# Design review: a helical minibinder against a DUF1310 domain-containing protein from Gemella sanguinis

The target is a DUF1310 domain-containing protein from Gemella sanguinis.

Target sequence: MQAEDIKLTLKQIVESKEVKDLSEQLFKRLDEAALTPNGKIKTYRIDENVLKVNPMGGISLRFIINDDEDIVLGTVLNLFSEEKGLEFGALSRSPEFNKLIG

Starting binder sequence: SKKALYRAYRRVHAEASKEYAEEYMDDKESAKAIDKVLANIKRGGVDKKAKRRIKKALRLAKKGKYQKALNILFDVKNQ

Every structure and every effect described here is computed, read from modelled complexes and their interfaces, and none of it is measured.

Round 1. The substitutions are F74Y/K77M, both on the binder's helix 4, and the starting design is the running best. So, F74Y/K77M versus the running best: the variant is predicted to bind tighter, and both changes are carried forward. Before, F74 packs against target M56, while K77 packs there too and hydrogen-bonds to the backbone of P55. Afterwards Y74 takes over the hydrogen bond to P55 and packs on that residue, and M77 rests on G57. Tyrosine probably suits position 74 because it keeps an aromatic ring and adds a polar hydroxyl. On helix 1, Y9 also gains I13 and L77. The two changes are not separated.

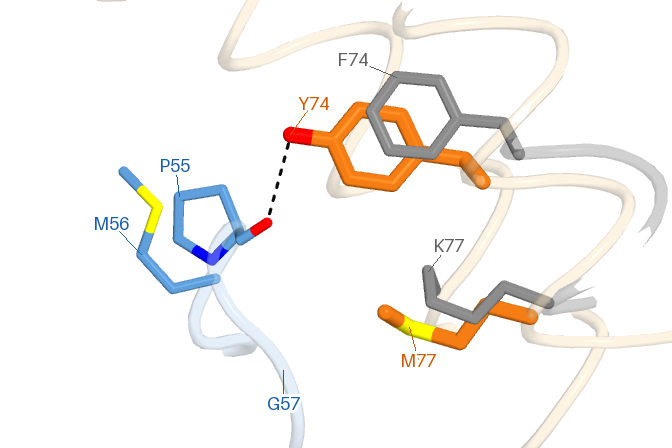
Binder substitutions F74Y and K77M near target residues P55, M56 and G57, with the old side chains in gray, the new ones in orange and the target in blue. Each close-up shows one of several predicted models, with close polar atoms joined by dashes; some don't hold up in repeat predictions, and the text doesn't count them.

Round 2. The substitutions are A16G on helix 1 and K36F on helix 2. The A16G/K36F variant is thought to leave this binder just as able to bind the target, so the running best stays as it is. A16 packs on target I6 and V53, and G16 only grazes them. F36 still packs on M56, as K36 does, though the neighboring V37 lets go of M56. Glycine has no side chain to offer, which likely explains the thinner contact at 16, but that loss does not show in the overall prediction.

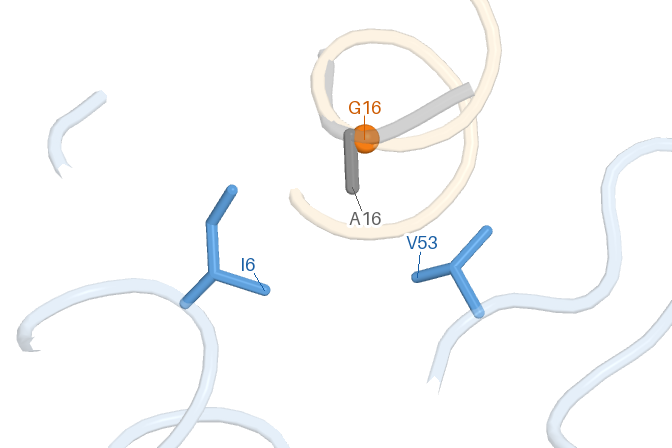
Binder substitution A16G beside target residues I6 and V53.

Round 3. The substitutions are Y6L on helix 1 and G44H at the end of helix 2. Seemingly, this variant's predicted affinity for the target is lower than that of the running best, and neither change is kept. Y6 hydrogen-bonds to target E18 and packs on E18, L79, E82, G85 and L86. L6 keeps L79, E82 and L86 but loses the hydrogen bond and its hold on E18 and G85. H44 gains packing on F80, just as R43 next door gives it up. A likely reason for the drop is that leucine, being nonpolar, cannot answer E18.

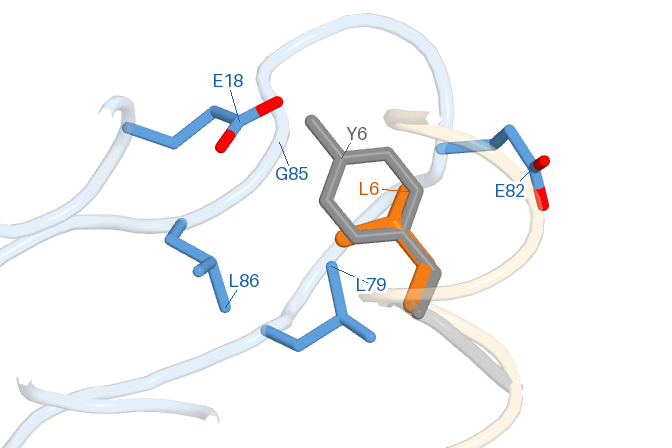
Binder substitution Y6L near target residues E18, L79, E82, G85 and L86.

Round 4. The substitutions are Y9F/A14K/K36V, the first two on helix 1 and the last on helix 2. So, Y9F/A14K/K36V versus the running best: the variant is predicted to bind tighter, and all three changes are carried forward. Y9 packs among target I13, I59, L77, N78, L79 and L86 and hydrogen-bonds to the backbone of L77 and L79. F9 gives up those hydrogen bonds, keeps all the packing and adds G58. V36 packs on M56 as K36 does, and position 14 has no steady contact either way. Phenylalanine may suit position 9 because its surroundings are largely nonpolar, but the gain belongs to the set of three.

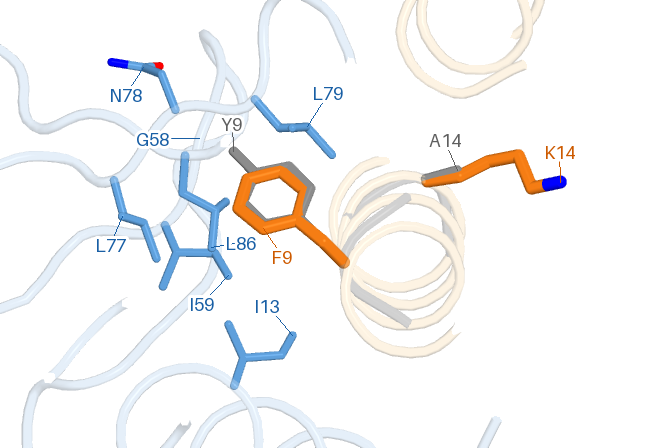
Binder substitutions Y9F and A14K, with target residues I13, G58, I59, L77, N78, L79 and L86.

Round 5. The substitutions are V12A/A16E, both on helix 1. The V12A/A16E variant is expected to leave this binder just as able to bind the target, and the running best is unchanged. V12 packs on target I6, T9 and L10. The smaller A12 touches them only lightly, along with V53. E16 still packs on I6 and V53, as A16 does. The shorter side chain plausibly accounts for the looser fit at 12, yet the model shows no clear cost.

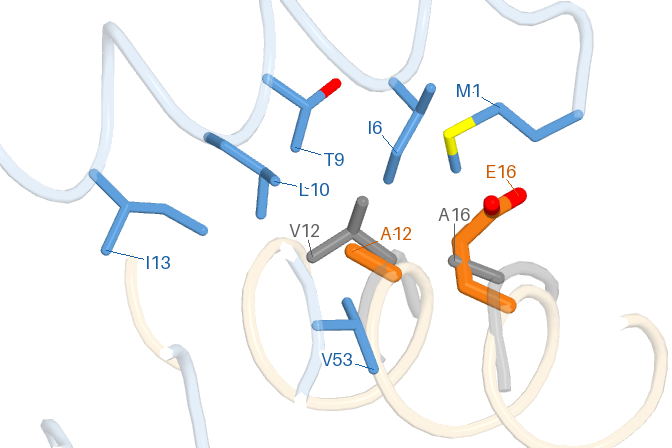
Binder substitutions V12A and A16E near target residues M1, I6, T9, L10, I13 and V53.

Round 6. The substitutions are K2M/H13F/A16R, all on helix 1. Seemingly, this variant's affinity is far lower than that of the running best, by prediction, and the changes are dropped. In the running best, H13 packs on target V53, G57 and G58 and hydrogen-bonds to the backbone of N54 and G58. A16 packs on I6 and V53, and K2 lies loosely near E18. The variant's modelled placement is too uncertain for its new contacts to be read. One plausible contributor is that phenylalanine cannot make the hydrogen bonds H13 makes, but three changes arrive together and none can be singled out.

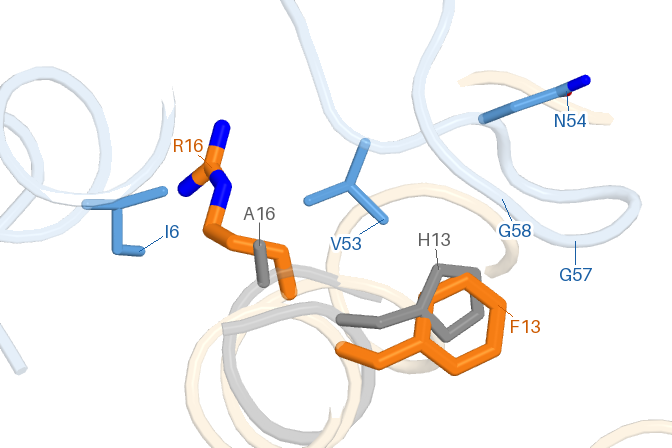
Binder substitutions H13F and A16R, with target residues I6, V53, N54, G57 and G58.

Round 7. The substitutions are E19R on helix 1 and S30K on helix 2. So, E19R/S30K versus the running best: the two are predicted to bind about equally well, and the running best stays. E19 sits lightly against target M1 and I6, whereas R19 hydrogen-bonds to the backbone of M1. At the same time, E15 loses its own hydrogen bond to that backbone. Position 30 has no steady contact before or after. The new bond seems to replace an old one rather than add to it, which would fit the level result.

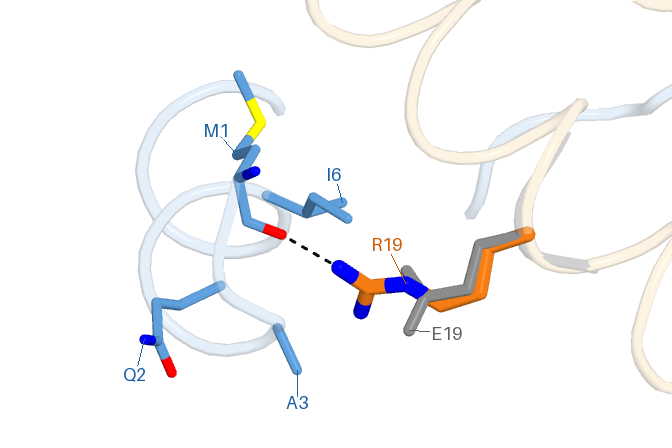
Binder substitution E19R near target residues M1, Q2, A3 and I6.

Round 8. The substitutions are R11H/H13Q, both on helix 1. The R11H/H13Q variant is thought to leave this binder less able to bind the target, so the running best is retained. H11 packs on target M1, as R11 does. Q13 holds only G57 and a hydrogen bond to the backbone of G58, losing H13's packing on V53 and G58 and its hydrogen bond to N54. Glutamine is polar but has no ring, which may be why it covers this patch less well. Elsewhere, F9 loses G58 and E15 loses its hydrogen bond to M1.

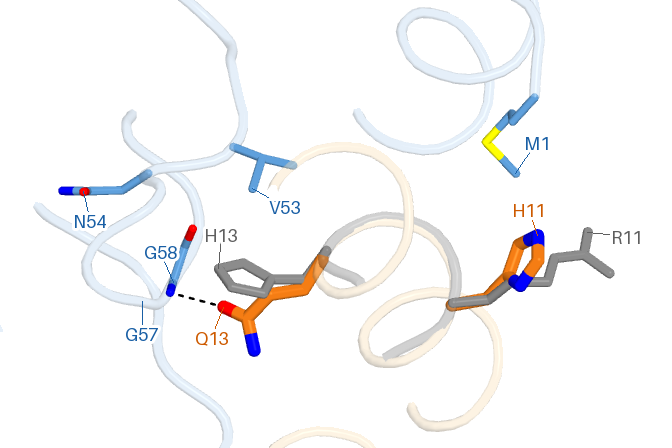
Binder substitutions H13Q and R11H beside target residues M1, V53, N54, G57 and G58.

Round 9. The substitutions are Y6G/F9Y, both on helix 1. Seemingly, this variant's predicted affinity is lower than that of the running best, and neither change is adopted. Y6 hydrogen-bonds to target E18 and packs on E18, L79, E82 and L86, while G6 merely brushes L79. Y9 regains hydrogen bonds to the backbone of L77 and L79 but loses the packing F9 has on I13 and G58. Removing a whole aromatic side chain at position 6 is a likely part of the cost, though the return to tyrosine at 9 may share it.

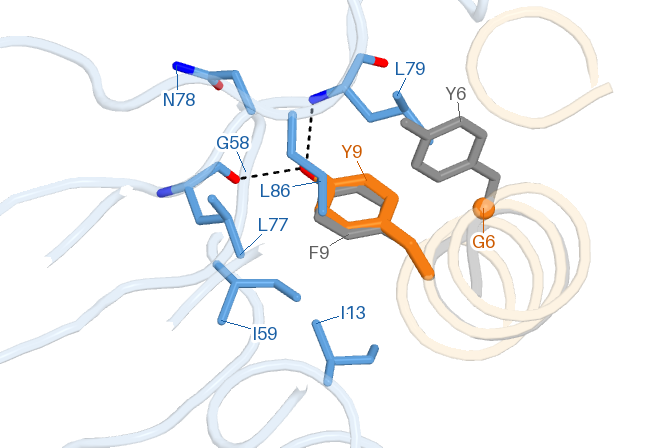
Binder substitutions F9Y and Y6G near target residues I13, G58, I59, L77, N78, L79 and L86.

Round 10. The substitutions are V12A on helix 1, E29Q on helix 2 and Q67R on helix 4. So, V12A/E29Q/Q67R versus the running best: the predicted binding is about the same, and the running best stands. Positions 29 and 67 have no steady contact with the target in either design, so V12A is the only change at the interface. V12 packs on target I6, T9 and L10, and A12 makes only light contact with T9, L10 and V53. Alanine is small but still nonpolar, which may be enough here.

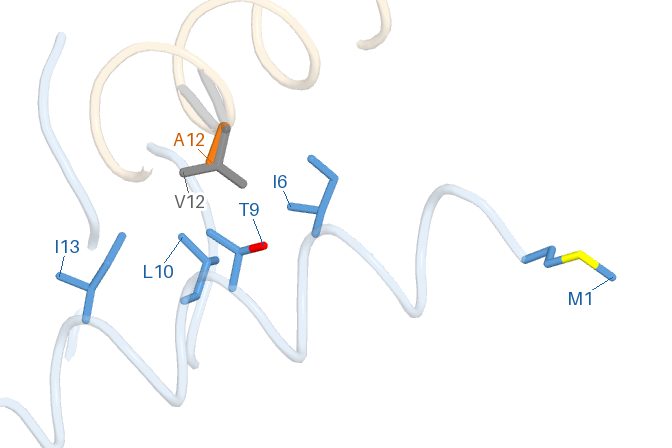
Binder substitution V12A beside target residues M1, I6, T9, L10 and I13.

Round 11. The substitutions are F9M/R10W on helix 1 and V37A on helix 2. The F9M/R10W/V37A variant is predicted to leave this binder far less able to bind the target, and the running best is kept. F9 packs across target I13, G58, I59, L77, N78, L79 and L86. R10 forms a salt bridge with E82 and packs on it and L79, and V37 packs on M56. The variant's position on the target is not modelled reliably, so its contacts say little. Tryptophan carries no charge to pair with E82, a plausible part of the loss, but the three effects cannot be separated.

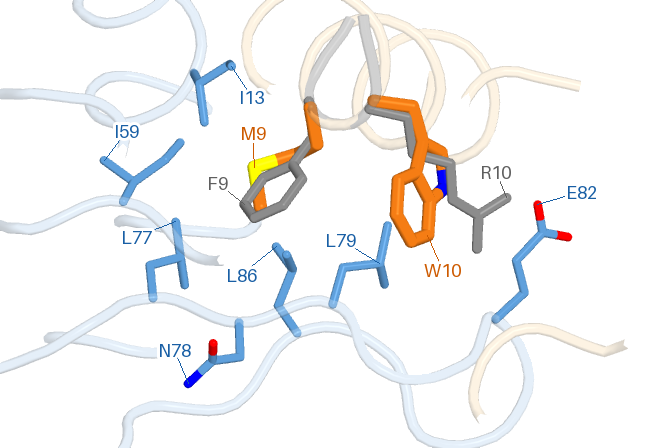
Binder substitutions F9M and R10W, with target residues I13, I59, L77, N78, L79, E82 and L86.

Round 12. The substitutions are Y6L/E19G, both on helix 1. Seemingly, this variant's affinity is far below that of the running best, as modelled, and both changes are set aside. L6 packs on target L79, E82 and L86 but loses Y6's hydrogen bond to E18 and its packing there. G19 gives up the light touch E19 has on M1 and I6. F9 also loses I13, and E15 loses its hydrogen bond to the backbone of M1. Leucine's lack of a polar group again offers a partial reason, though these contacts do not fully explain so large a drop.

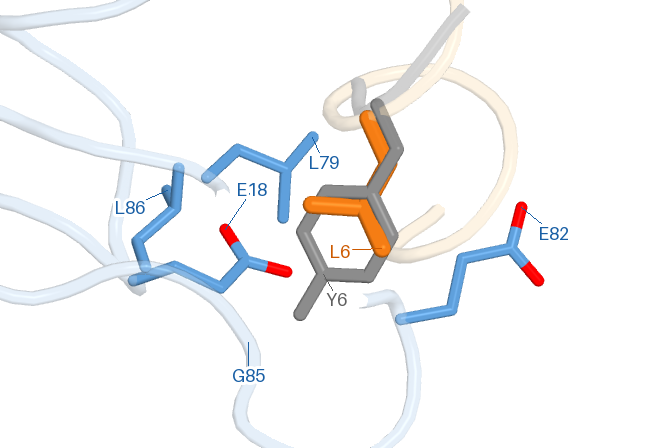
Binder substitution Y6L near target residues E18, L79, E82, G85 and L86.

Round 13. The substitutions are R10Y on helix 1 and Y74K on helix 4. So, R10Y/Y74K versus the running best: the variant is predicted to bind far weaker, and the running best remains. R10 has its salt bridge with target E82 and packs on E82 and L79. Y74 packs on P55 and hydrogen-bonds to its backbone. No trustworthy placement emerges for the variant, so what replaces these contacts is unknown. Losing the positive charge opposite E82 is a reasonable suspect, but the change at 74 may matter as much.

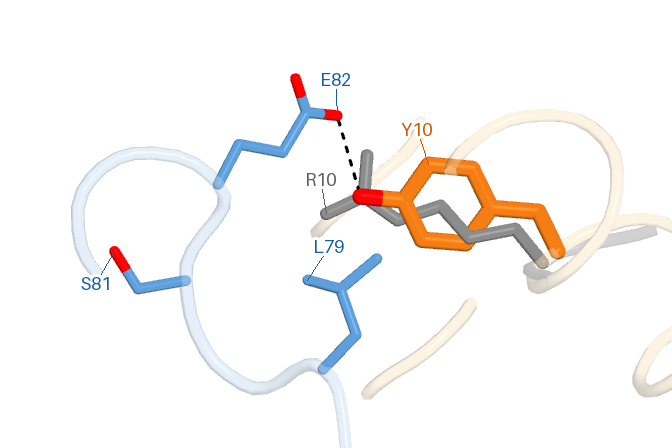
Binder substitution R10Y beside target residues L79, S81 and E82.

Round 14. The substitutions are F9W on helix 1 and Y74M on helix 4. The F9W/Y74M variant is thought to leave this binder far less able to bind the target, by prediction, so neither is kept. W9 retains every target contact of F9 except I13. M74 only skims P55, and the hydrogen bond Y74 makes to that residue's backbone is gone. Methionine has no hydroxyl with which to replace it, a likely contributor. V12 also shifts, losing I6 and L10 and gaining V53. The listed contacts do not show which substitution costs more.

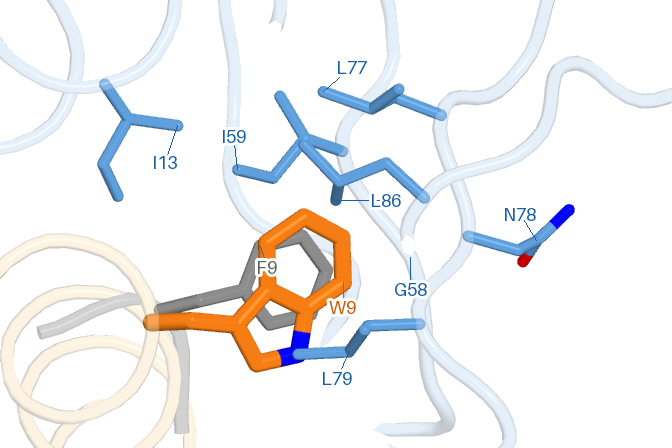
Binder substitution F9W near target residues I13, G58, I59, L77, N78, L79 and L86.

Round 15. The substitutions are R10M/R11M on helix 1 and N40M on helix 2. Seemingly, this variant's predicted affinity is far lower than that of the running best, which stays in place. R10 bridges to target E82, R11 packs on M1, and N40 packs on F80 while hydrogen-bonding to the backbone of M56. The model does not settle on a dependable arrangement for the variant, so no new contacts can be described. Methionine is uncharged and cannot stand in for the salt bridge at 10, which probably hurts, but the shares of the three changes are unknown.

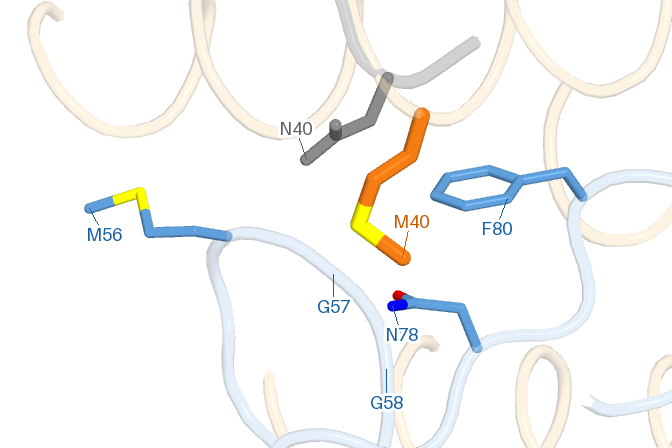
Binder substitution N40M, laid onto the earlier design's pose, with target residues M56, G57, G58, N78 and F80.

Round 16. The substitutions are R10N/H13F, both on helix 1. So, R10N/H13F versus the running best: the variant is predicted to bind far weaker, and the running best holds. N10 barely reaches target L79 and E82, and the salt bridge with E82 is lost. F13 still packs on V53, G57 and G58, as H13 does, but makes neither of its hydrogen bonds to the backbone of N54 and G58. The common thread is probably lost polar pairing, with a neutral side chain at 10 and a nonpolar one at 13.

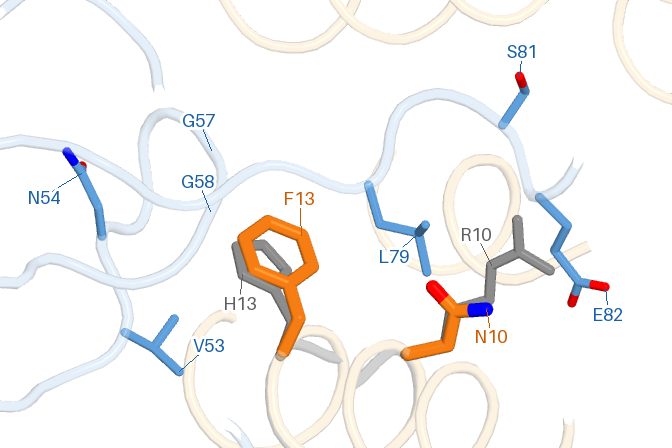
Binder substitutions H13F and R10N near target residues V53, N54, G57, G58, L79, S81 and E82.

Round 17. The substitutions are A8F/H13Q, both on helix 1. The A8F/H13Q variant is expected to leave this binder less able to bind the target, and the running best is unchanged. F8 packs firmly on target T9 and I13, where A8 has only light contact. Q13 keeps the hydrogen bonds to the backbone of N54 and G58 and the packing on G57 and G58, but loses V53. F9 loses G58, and E15 loses its hydrogen bond to M1. The larger side chain at 8 may disturb its neighbors, but the contacts leave the cause open.

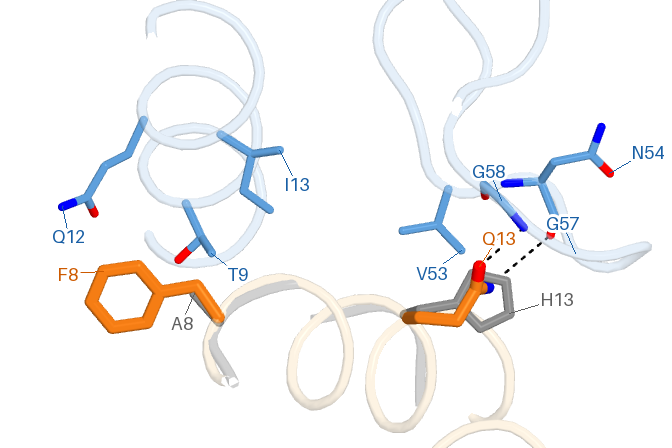
Binder substitutions H13Q and A8F, with target residues T9, Q12, I13, V53, N54, G57 and G58.

Round 18. The substitutions are L5A/H13W, both on helix 1. Seemingly, this variant's affinity is far lower than that of the running best, by prediction, and both changes are dropped. L5 packs on target I13, S16 and L86, while A5 only lightly touches S16 and E18. W13 keeps all the listed contacts of H13, including both hydrogen bonds, so nothing at that position accounts for the fall. Y6 loses its hydrogen bond to E18, and F9 loses I13. Alanine is probably too small to fill leucine's place, though W13 is not cleared.

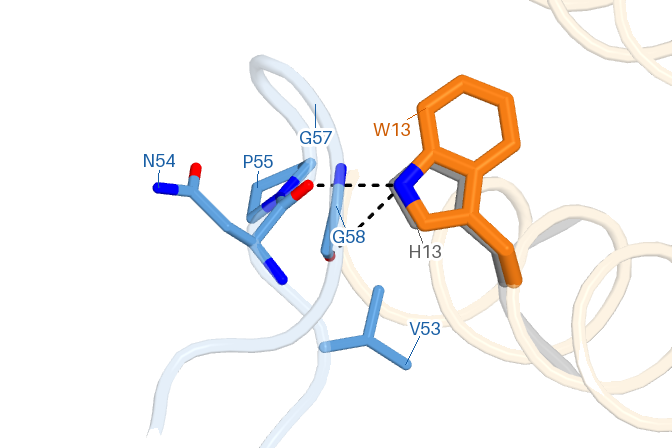
Binder substitution H13W near target residues V53, N54, P55, G57 and G58.

Round 19. The substitutions are F9M/R10S/E15D, all on helix 1. So, F9M/R10S/E15D versus the running best: the variant is predicted to bind far weaker, and it is not adopted. M9 keeps most of F9's target contacts, losing only G58. S10 has no steady contact, so the salt bridge with E82 and the packing on L79 both vanish. D15 still packs on M1 but loses E15's hydrogen bond to its backbone. Y6 also lets go of E18. Serine is short and uncharged, which likely explains the empty space at 10, though the penalty belongs to all three changes.

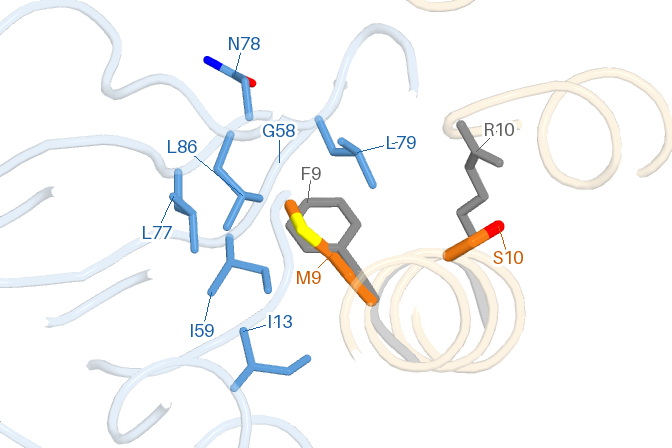
Binder substitutions F9M and R10S beside target residues I13, G58, I59, L77, N78, L79 and L86.

The best design overall is the one formed in round 4. It differs from the start by Y9F, A14K, K36V, F74Y and K77M, and it is predicted to bind far better than the starting design.

Final binder sequence: SKKALYRAFRRVHKEASKEYAEEYMDDKESAKAIDVVLANIKRGGVDKKAKRRIKKALRLAKKGKYQKALNILYDVMNQ

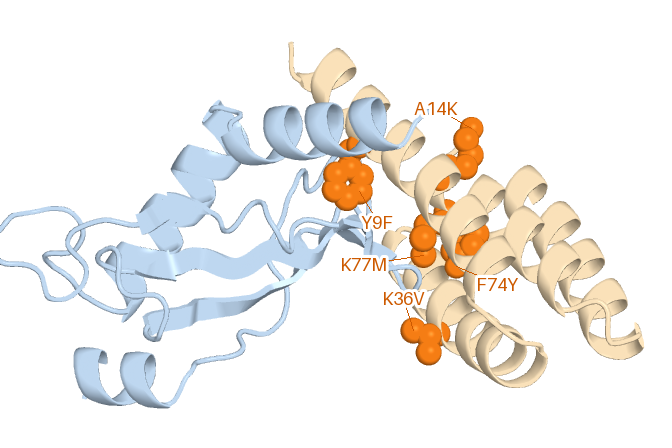
The whole final complex, with the target in pale blue, the binder in pale orange and the side chains that differ from the start as orange spheres.

What the predictions favor for this target is a helix 1 that carries most of the interface, supported by helices 2 and 4. At position 9, they favor an aromatic side chain among I13, G58, I59, L77, N78, L79 and L86. Phenylalanine is in the best design, and the sets containing tyrosine, tryptophan or methionine there all fare worse. Position 10 calls for arginine opposite E82, since every set that replaces it falls far behind. Position 6 favors tyrosine, which both packs and hydrogen-bonds to E18. Position 13 favors histidine beside V53, N54, G57 and G58. Phenylalanine, glutamine and tryptophan all appear in weaker sets, though tryptophan's contacts look intact. Leucine at 5 also seems worth keeping. All these cautions come from combined changes, so the share of each position remains uncertain.

On helix 4, tyrosine at 74 and methionine at 77 arrive together in an improved design, and the later sets that replace Y74 do much worse. On helix 2, a nonpolar side chain at 36 sits acceptably on M56. Position 12 tolerates alanine, and position 16 accepts glycine or glutamate in the sets tried, so both offer some freedom. The things to avoid are removing the charge at 10, trading away the polar groups at 6 and 13, and changing several of the main helix 1 contacts at once.